Substitutions in a minibinder against a Kriegella aquimaris sigma factor

The target is a sigma-70 family RNA polymerase sigma factor from Kriegella aquimaris, or possibly one domain of it. The site is a mostly helical surface in its C-terminal half, where aromatic and aliphatic side chains lie among charged ones. All structures and binding outcomes here are computed, and none is measured.

Target sequence: MPHIDQEKVILIRNDRSCFEGVYKTCKPLAMGFMRKQINLGTPQVSLDDIYQDALIVLYEKILDNSFTLSCSIQTYVNSVCRNMLLKKLRDNPKHTEIKGDFDPNISDDLGEENIKDRKFEALKWAFEELSRGGGKCAEMLKLFWYKKNSIKQLTDFFSYENDETTKVQKSKCQKRLKKIATNYILQVT

Starting binder sequence: NPEAREREKIFRAAVFLIRLYSIVFDGDEGPSDEEIEQAAAEFLKKHPKSFMRRLESVIRALQ

Folding the sequences together gives this model.
């Protein structure tokens, strides 16, 4: 009953760094699968965000020792992506038949709160990593978002040339936080 | 009132993390401070014990 890809599930349980290969390998086909479903005037959805969330579900399932893969990893990923896409489309009553490589029996019904919890843990860890790294990003985000300092106050505090430079630096700090948090969620470096 | 001061620190840390969550995972700085504060208050009501544990290191970093 287990699919041959169950060997990859076991490998990832023993070495979490192996998950990055799955993330990279599954992405092109899963993105293509989803694009085919929405190019008929569907409301704006972020397919990259759906893919990332689907891979969080897969990662959590792999860590559950009771999980056994009965289809390919690609089919599993596509199936979770389909379920998440359908949830985002349900305010549009036009039903589009979803075609492609998926298994309609695969469920992600436990995934949404687990995804949020995982993202929150990743964010906490990423902010701690920013703080530990000795750069100015953690202080800048704290001063702006926690202490409610203005951009002008940050420009003075960090001795930047002007407020526009400060805005660029704040944006770079927020992008770095996102990268650290995203890497933590998927355990990529 | 020390108890009220502690609840305020926890609330402010939660507000901060919910704001960062919106920026990082929703790609959105648009919610007002009032909207973020409401979301934090609701989140703390739902998960007070586990959320407290998650906030401890952030509260220390914000000190």
């Amino acid at each position: 009953m287990p699919h041959i890809d169950q060997e990859k599930v076991i490998l990832i349980r023993n070495d979490r760094s192996c998950f990055e290969g799955v993330y990279k390998t599954c992405k092109p086909l899963a993105m293509g699968f989803m694009r085919k479903q929405i190019n008929l005037g569907t409301p704006q959805v972020s397919l990259d965000d759906i893919y990332q969330d689907a891979l969080i579900v897969l990662y959590e399932k792999i860590l559950d020792n009771s999980f056994t893969l009965s289809c390919s990893i690609q089919t599993y990923v596509n199936s979770v992506c389909r379920n998440m896409l359908l949830k985002k489309l349900r305010d549009n009553p036009k039903h589009t038949e979803i075609k492609g490589d998926f298994d309609p029996n695969i469920s992600d019904d436990l995934g949404e709160e687990n995804i949020k919890d995982r993202k929150f843990e990743a964010l906490k860890w990423a902010f701690e990593e920013l703080s530990r790294g000795g750069g100015k990003c953690a202080e800048m985000l704290k001063l702006f978002w926690y202490k409610k300092n203005s951009i002008k106050q940050l420009t003075d505090f960090f001795s930047y040339e002007n407020d526009e430079t400060t805005k660029v630096q704040k944006s770079k700090c927020q992008k770095r936080l996102k990268k650290i948090a995203t890497n933590y969620i998927l355990q990529v470096t | 009132n020390p108890e009220a001061r502690e609840r305020e620190k926890i609330f402010r840390a939660a507000v901060f993390l919910i704001r960062l969550y919106s920026i990082v995972f929703d790609g959105d700085e648009g919610p007002s401070d009032e909207e973020i504060e409401q979301a934090a208050a609701e989140f703390l009501k739902k998960h007070p014990k586990s959320f407290m544990r998650r906030l401890e290191s952030v509260i220390r970093a914000l000190q």

The binder has three helices and 63 residues, so every residue numbered above 63 belongs to the target. Each trial modifies the running best, initially the starting design, and is compared with it.

Trial 1, F16E/L62D, gives a large predicted loss. Binder Phe16, in helix 1, originally lies against target Phe127, Leu141, Lys142, Trp145 and Tyr146, and Leu62, in helix 3, meets Lys142 and Tyr146. The variant has no reliable pose, plausibly because carboxylates are costly to bury against this largely nonpolar patch.

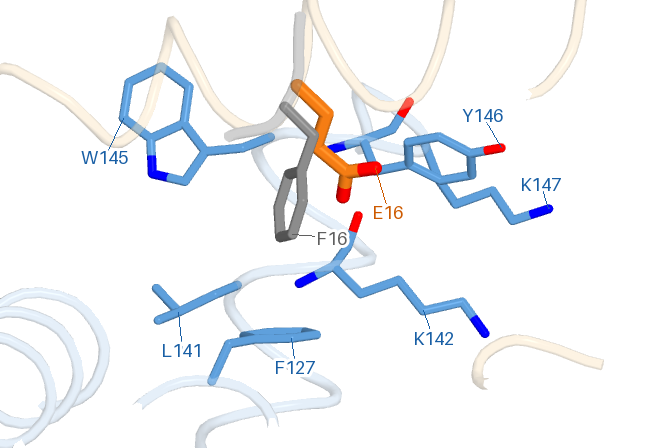
F16E overlaid on the earlier pose near Phe127, Trp145 and Tyr146, with the old side chain gray, the new one orange and target residues blue. Here and below, any dashes link polar atoms that lie close in one sampled model; only those that persist from model to model count as bonds in the text.

With E29Y/L62F in trial 2, predicted affinity falls. Binder loop residue Glu29 rests on target Trp145, forms a salt bridge with Lys170 and hydrogen-bonds to Gln174, whereas tyrosine only grazes Gln174. Phe62 adds contact with Phe127, which may not repay the lost polar interactions.

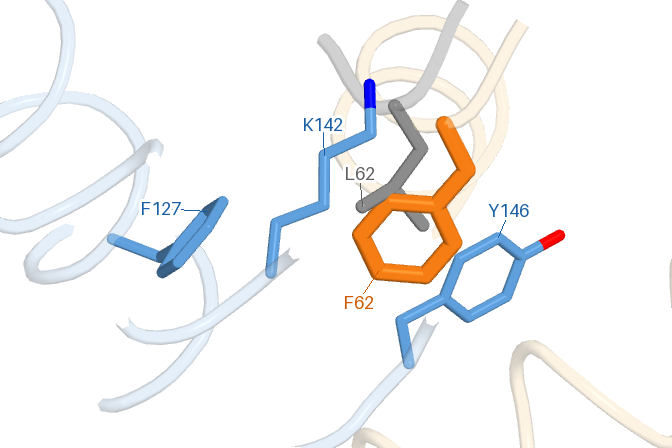
L62F beside target Phe127, Lys142 and Tyr146.

Trial 3, K9L/R54K, is superior by the score and becomes the running best. In helix 1, Leu9 brushes target Tyr146, where lysine had no stable contact. In helix 3, Lys54 preserves arginine's salt bridges to Asp117 and Glu121 and its contact with Phe120, and also reaches Lys124. Binder Ser50 gains a hydrogen bond to Asp117. Neither substitution can be credited alone.

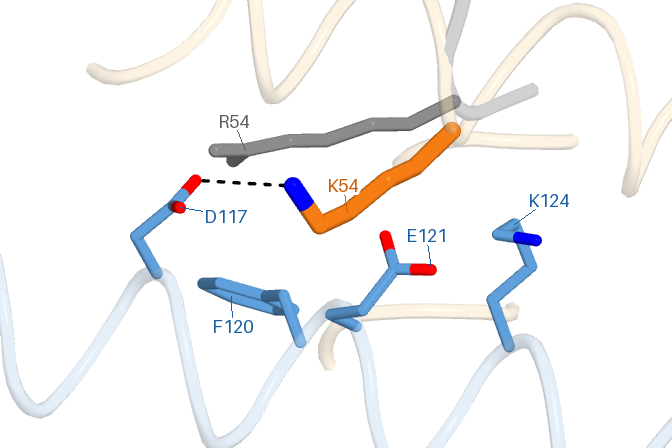
R54K among target Asp117, Phe120, Glu121 and Lys124.

In trial 4, F16L/D33Y is predicted to destabilize the complex greatly. Leucine offers the target's aromatic patch less surface than Phe16, and tyrosine cannot reproduce the salt bridge from Asp33, in helix 2, to target Lys148. No dependable pose emerges to show which matters more.

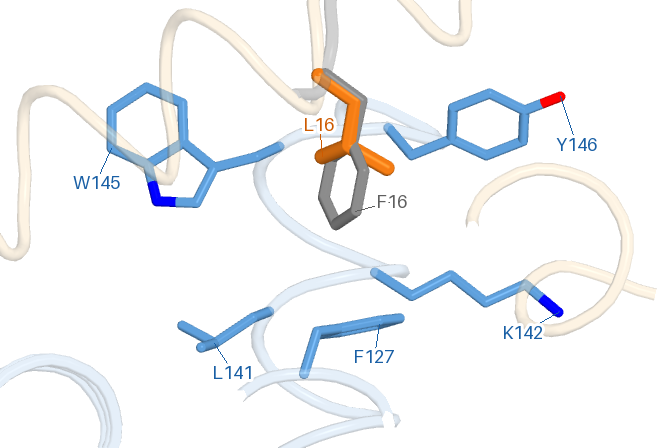
F16L overlaid on the earlier pose near target Phe127, Leu141, Trp145 and Tyr146.

Trial 5, L20I/L62R, leaves predicted affinity about level, and the running best stands. At position 20 in helix 1, isoleucine retains target Leu123 and trades Leu177 for Trp145. Arg62 gives up leucine's packing and its backbone hydrogen bond to Lys142. Small gains elsewhere may compensate, or those contacts may be dispensable.

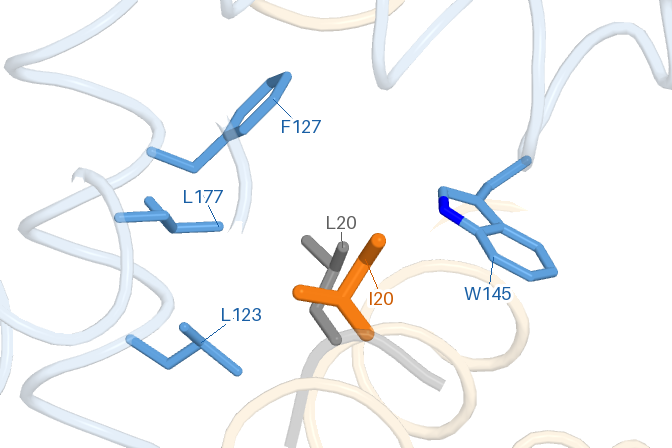
L20I with target Leu123, Phe127, Trp145 and Leu177.

Predicted affinity is far lower for L20V/F43H in trial 6. The shorter Val20 touches target Leu123 but no longer Leu177, and His43, in helix 2, loses phenylalanine's contact with Phe120. Binder Phe16 also slips from Leu141 and Lys142, suggesting a general loosening of the hydrophobic packing.

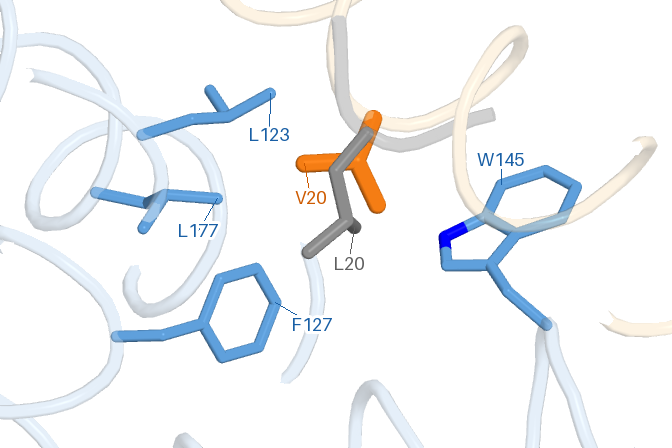
L20V with target Leu123, Phe127, Trp145 and Leu177.

Trial 7, Y21F/E29Q, is inferior by the score. Without its hydroxyl, residue 21 in helix 1 still meets target Lys119, Phe120 and Leu123 but loses Lys116. Gln29 holds none of glutamate's contacts despite its similar size, which suggests that the negative charge secures this loop near Lys170.

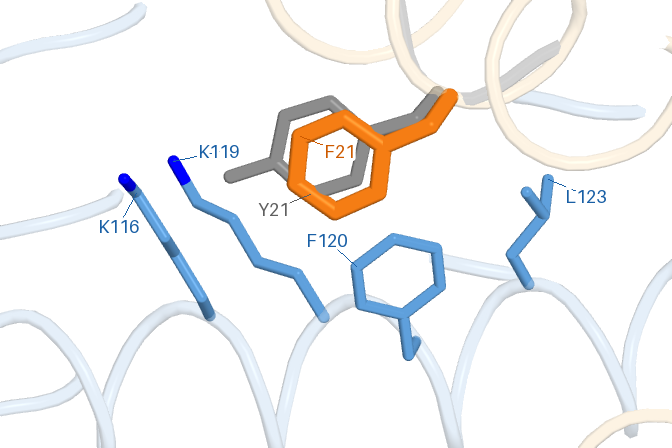
Y21F beside target Lys116, Lys119, Phe120 and Leu123.

A large predicted loss follows V24F/S50K in trial 8. Val24, in helix 1, fits against target Leu123, Leu177 and Lys178, while phenylalanine meets Leu123, Ala181 and Ile185 in a shifted pose, perhaps for lack of room. Lys50, in helix 3, forfeits serine's hydrogen bond to Asp117 and forms no salt bridge in return.

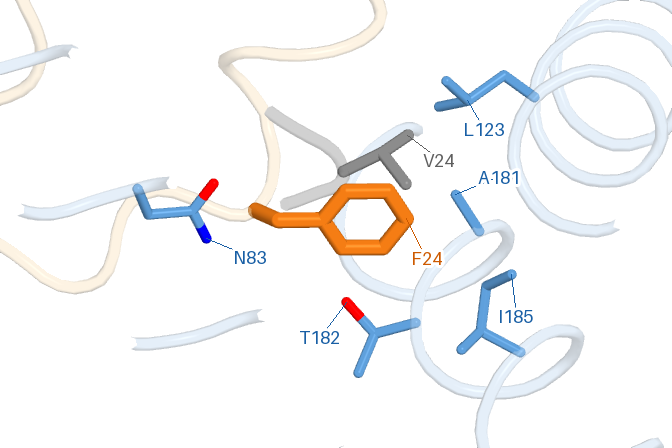
V24F near target Leu123, Ala181 and Ile185, with the old binder overlaid on the new pose.

In trial 9, L20F/E29L lowers predicted affinity sharply. The variant cannot be placed with confidence, so its contacts offer no explanation. A ring may crowd the space Leu20 fills beside target Leu123 and Leu177, and Leu29 cannot pair with Lys170.

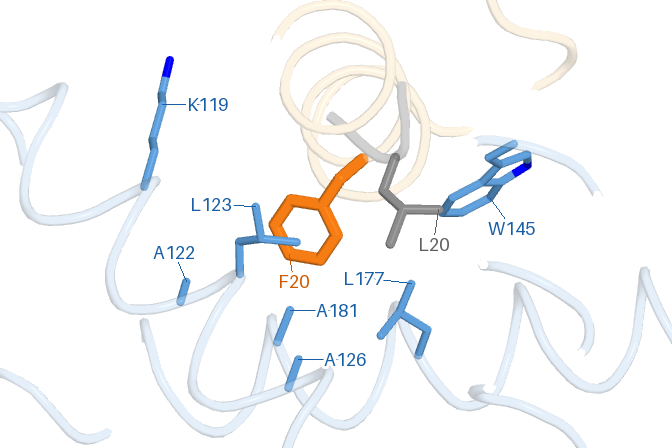
L20F near target Leu123, Trp145, Leu177 and Ala181.

Trial 10, F16L/Y21G, brings a predicted loss. Leu16 keeps target Phe127, Trp145 and Tyr146 but misses Leu141 and Lys142. Gly21 only skims Leu123, abandoning tyrosine's contacts with Lys116, Lys119 and Phe120. A pose survives here, so F16L alone probably does not account for its disappearance in trial 4.

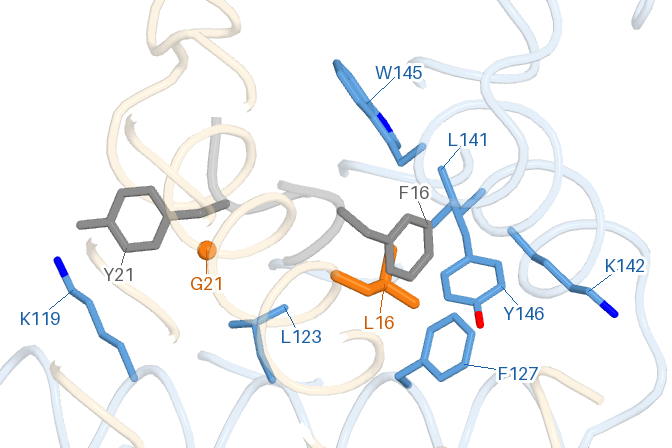
F16L and Y21G with target Lys119, Leu123, Phe127, Trp145 and Tyr146.

R19Y/I23L, in trial 11, is far inferior by the score. In helix 1, Arg19 and Ile23 both lean on target Trp145, and Ile23 also on Gln174. Tyr19 hydrogen-bonds to both, but Leu23 retains only Gln174. The pose moves, and binder Phe16 loses Leu141 and Lys142 while Leu17 loses Leu123, so the new bonds appear to come at the expense of central packing.

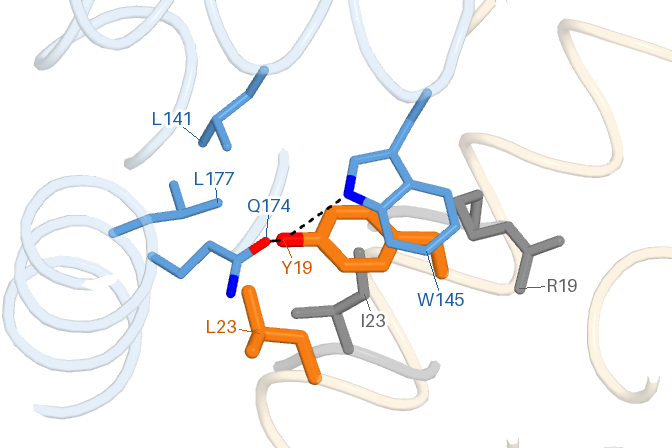
R19Y and I23L beside target Leu141, Trp145, Gln174 and Leu177.

Predicted affinity falls with K54N/S57R in trial 12. The short, neutral Asn54 loses the salt bridges to target Asp117 and Glu121 and the contact with Phe120. Nearby in helix 3, Arg57 replaces serine's hydrogen bond to Glu128 with a salt bridge, but sits close to the like-charged Lys124, which may offset that benefit.

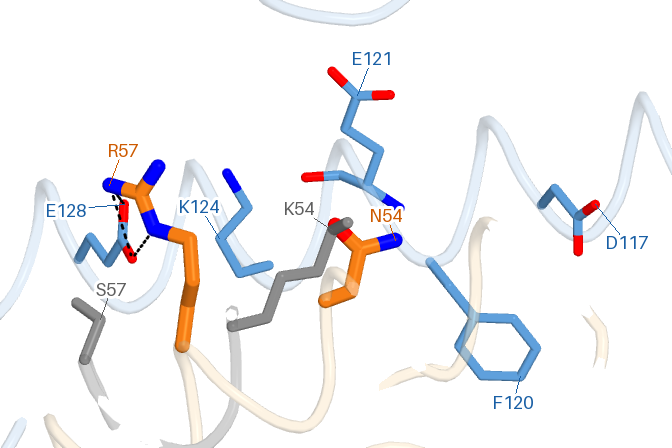
K54N and S57R facing target Asp117, Glu121, Lys124 and Glu128.

Trial 13, F25I/V58I, is predicted to destabilize the complex considerably. Phe25, in helix 1, spans target Lys119, Leu123 and Ile185, whereas isoleucine finds no lasting partner. Ile58, in helix 3, reaches Phe120 where valine only grazed Lys124. The pose changes, possibly because the ring at position 25 helped to fix it.

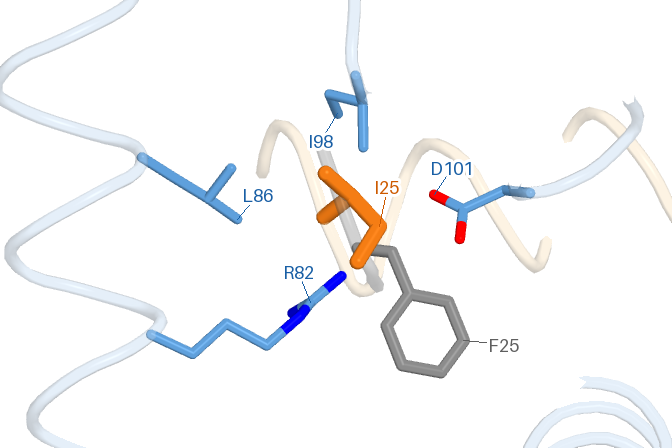
F25I with target Arg82, Leu86, Ile98 and Asp101, the old binder overlaid on the new pose.

For L20M/L62Y in trial 14, predicted affinity is lower. Met20 keeps target Leu123 and Leu177 and adds Trp145, while Tyr62 retains only the backbone hydrogen bond to Lys142. Binder Ser50 and Lys54 both lose their bonds to Asp117. Since trial 5 tolerates lost packing at position 62, this wider rearrangement may be the greater cost.

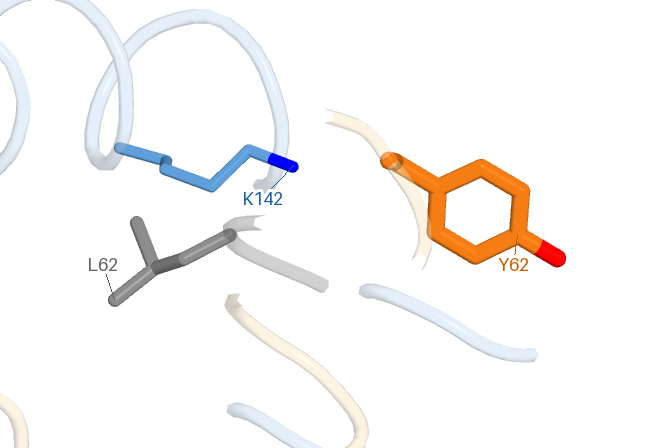
L62Y near target Lys142, with the old binder overlaid on the new pose.

Trial 15, V24F/Q63D, produces a large predicted loss. The binder's terminal residue hardly meets target Lys142 as either glutamine or aspartate. Phe24 again leaves Leu177 and Lys178 for Ala181 and Ile185 in a displaced pose, and binder Phe16 and Leu17 lose contacts. The resemblance to trial 8 points to excess bulk at position 24.

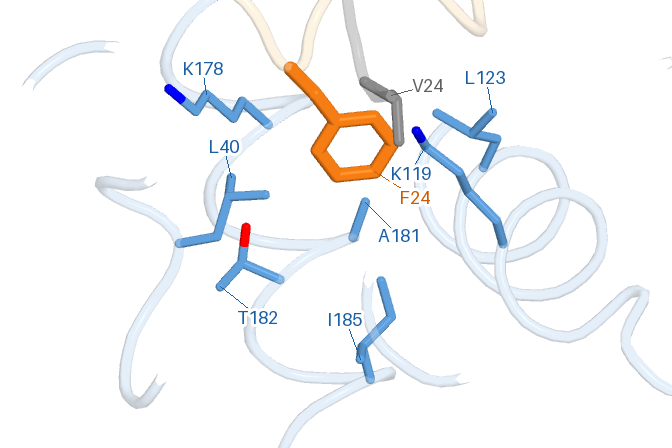
V24F near target Lys119, Leu123, Ala181 and Ile185, with the old binder overlaid on the new pose.

In trial 16, A13R/V24I is inferior by the score. Arg13, in helix 1, lies against target Tyr146, which alanine only brushed. Ile24 keeps Leu123 and Leu177 but exchanges Lys178 for Ala181. The binder shifts and its Leu17 leaves Phe120, so even one extra carbon at position 24 may be unwelcome, although Arg13 could contribute.

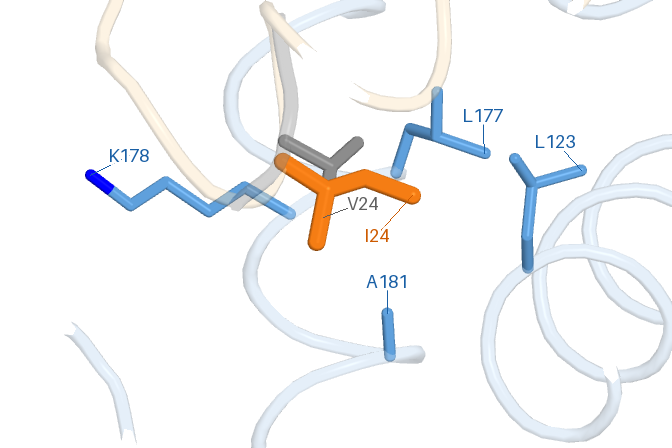
V24I among target Leu123, Leu177, Lys178 and Ala181.

With I18Q/F43R in trial 17, predicted affinity rises, and the variant becomes the running best. Gln18, in helix 1, touches target Phe120 as isoleucine did. Arg43 also preserves contact with Phe120 and adds a salt bridge to Glu113, despite the nearby positive Lys116. Binder His47 gains a hydrogen bond to Glu113, while Lys54 loses its salt bridge to Glu121. The bonds to Glu113 are a plausible source of the gain, but neither substitution is tested alone.

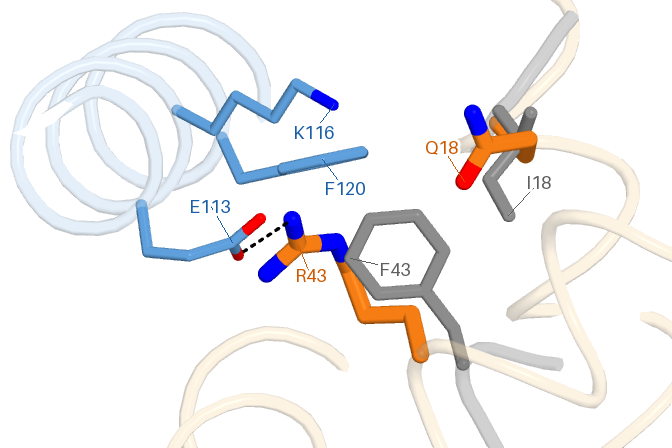
F43R and I18Q beside target Glu113, Lys116 and Phe120.

The best design overall is that of trial 17, carrying K9L/I18Q/F43R/R54K. It is far superior to the start by the score, and its interface is modelled with confidence.

Final binder sequence: NPEARERELIFRAAVFLQRLYSIVFDGDEGPSDEEIEQAAAERLKKHPKSFMRKLESVIRALQ

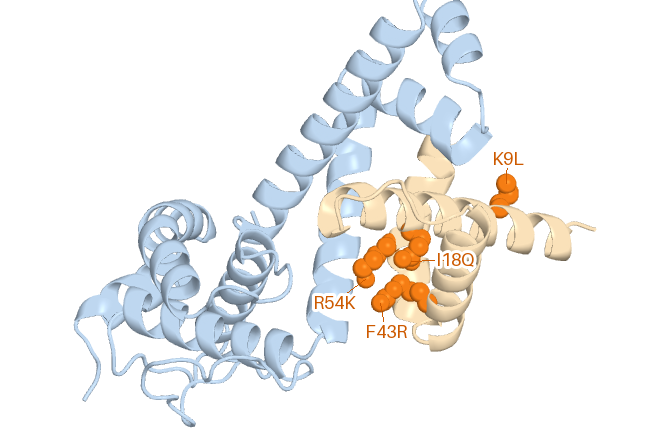
The final complex, with the target pale blue, the binder pale orange and side chains that differ from the start as orange spheres.

The predictions favor a closely fitted hydrophobic helix 1 bordered by complementary charges, although paired substitutions leave individual contributions uncertain. On the binder, they favor Phe16 against target Phe127, Trp145 and Tyr146, leucine or perhaps isoleucine at position 20 against Leu123, a small valine at 24 beside Leu177, and aromatic residues at 21 and 25 near Lys119. Arg19 and Ile23 are best retained against Trp145, while position 62 seems less essential.

Around this core, the predictions favor binder Glu29 facing target Lys170, Asp33 facing Lys148, and Ser50 facing Asp117. Long, positive side chains suit positions 43 and 54, where they can lie along Phe120 and pair with Glu113 and Asp117, respectively. The changes to avoid are shrinking or charging position 16, enlarging 24, placing valine or a ring at 20, neutralizing 29 or 54, and adding contacts that pull helix 1 out of its seat.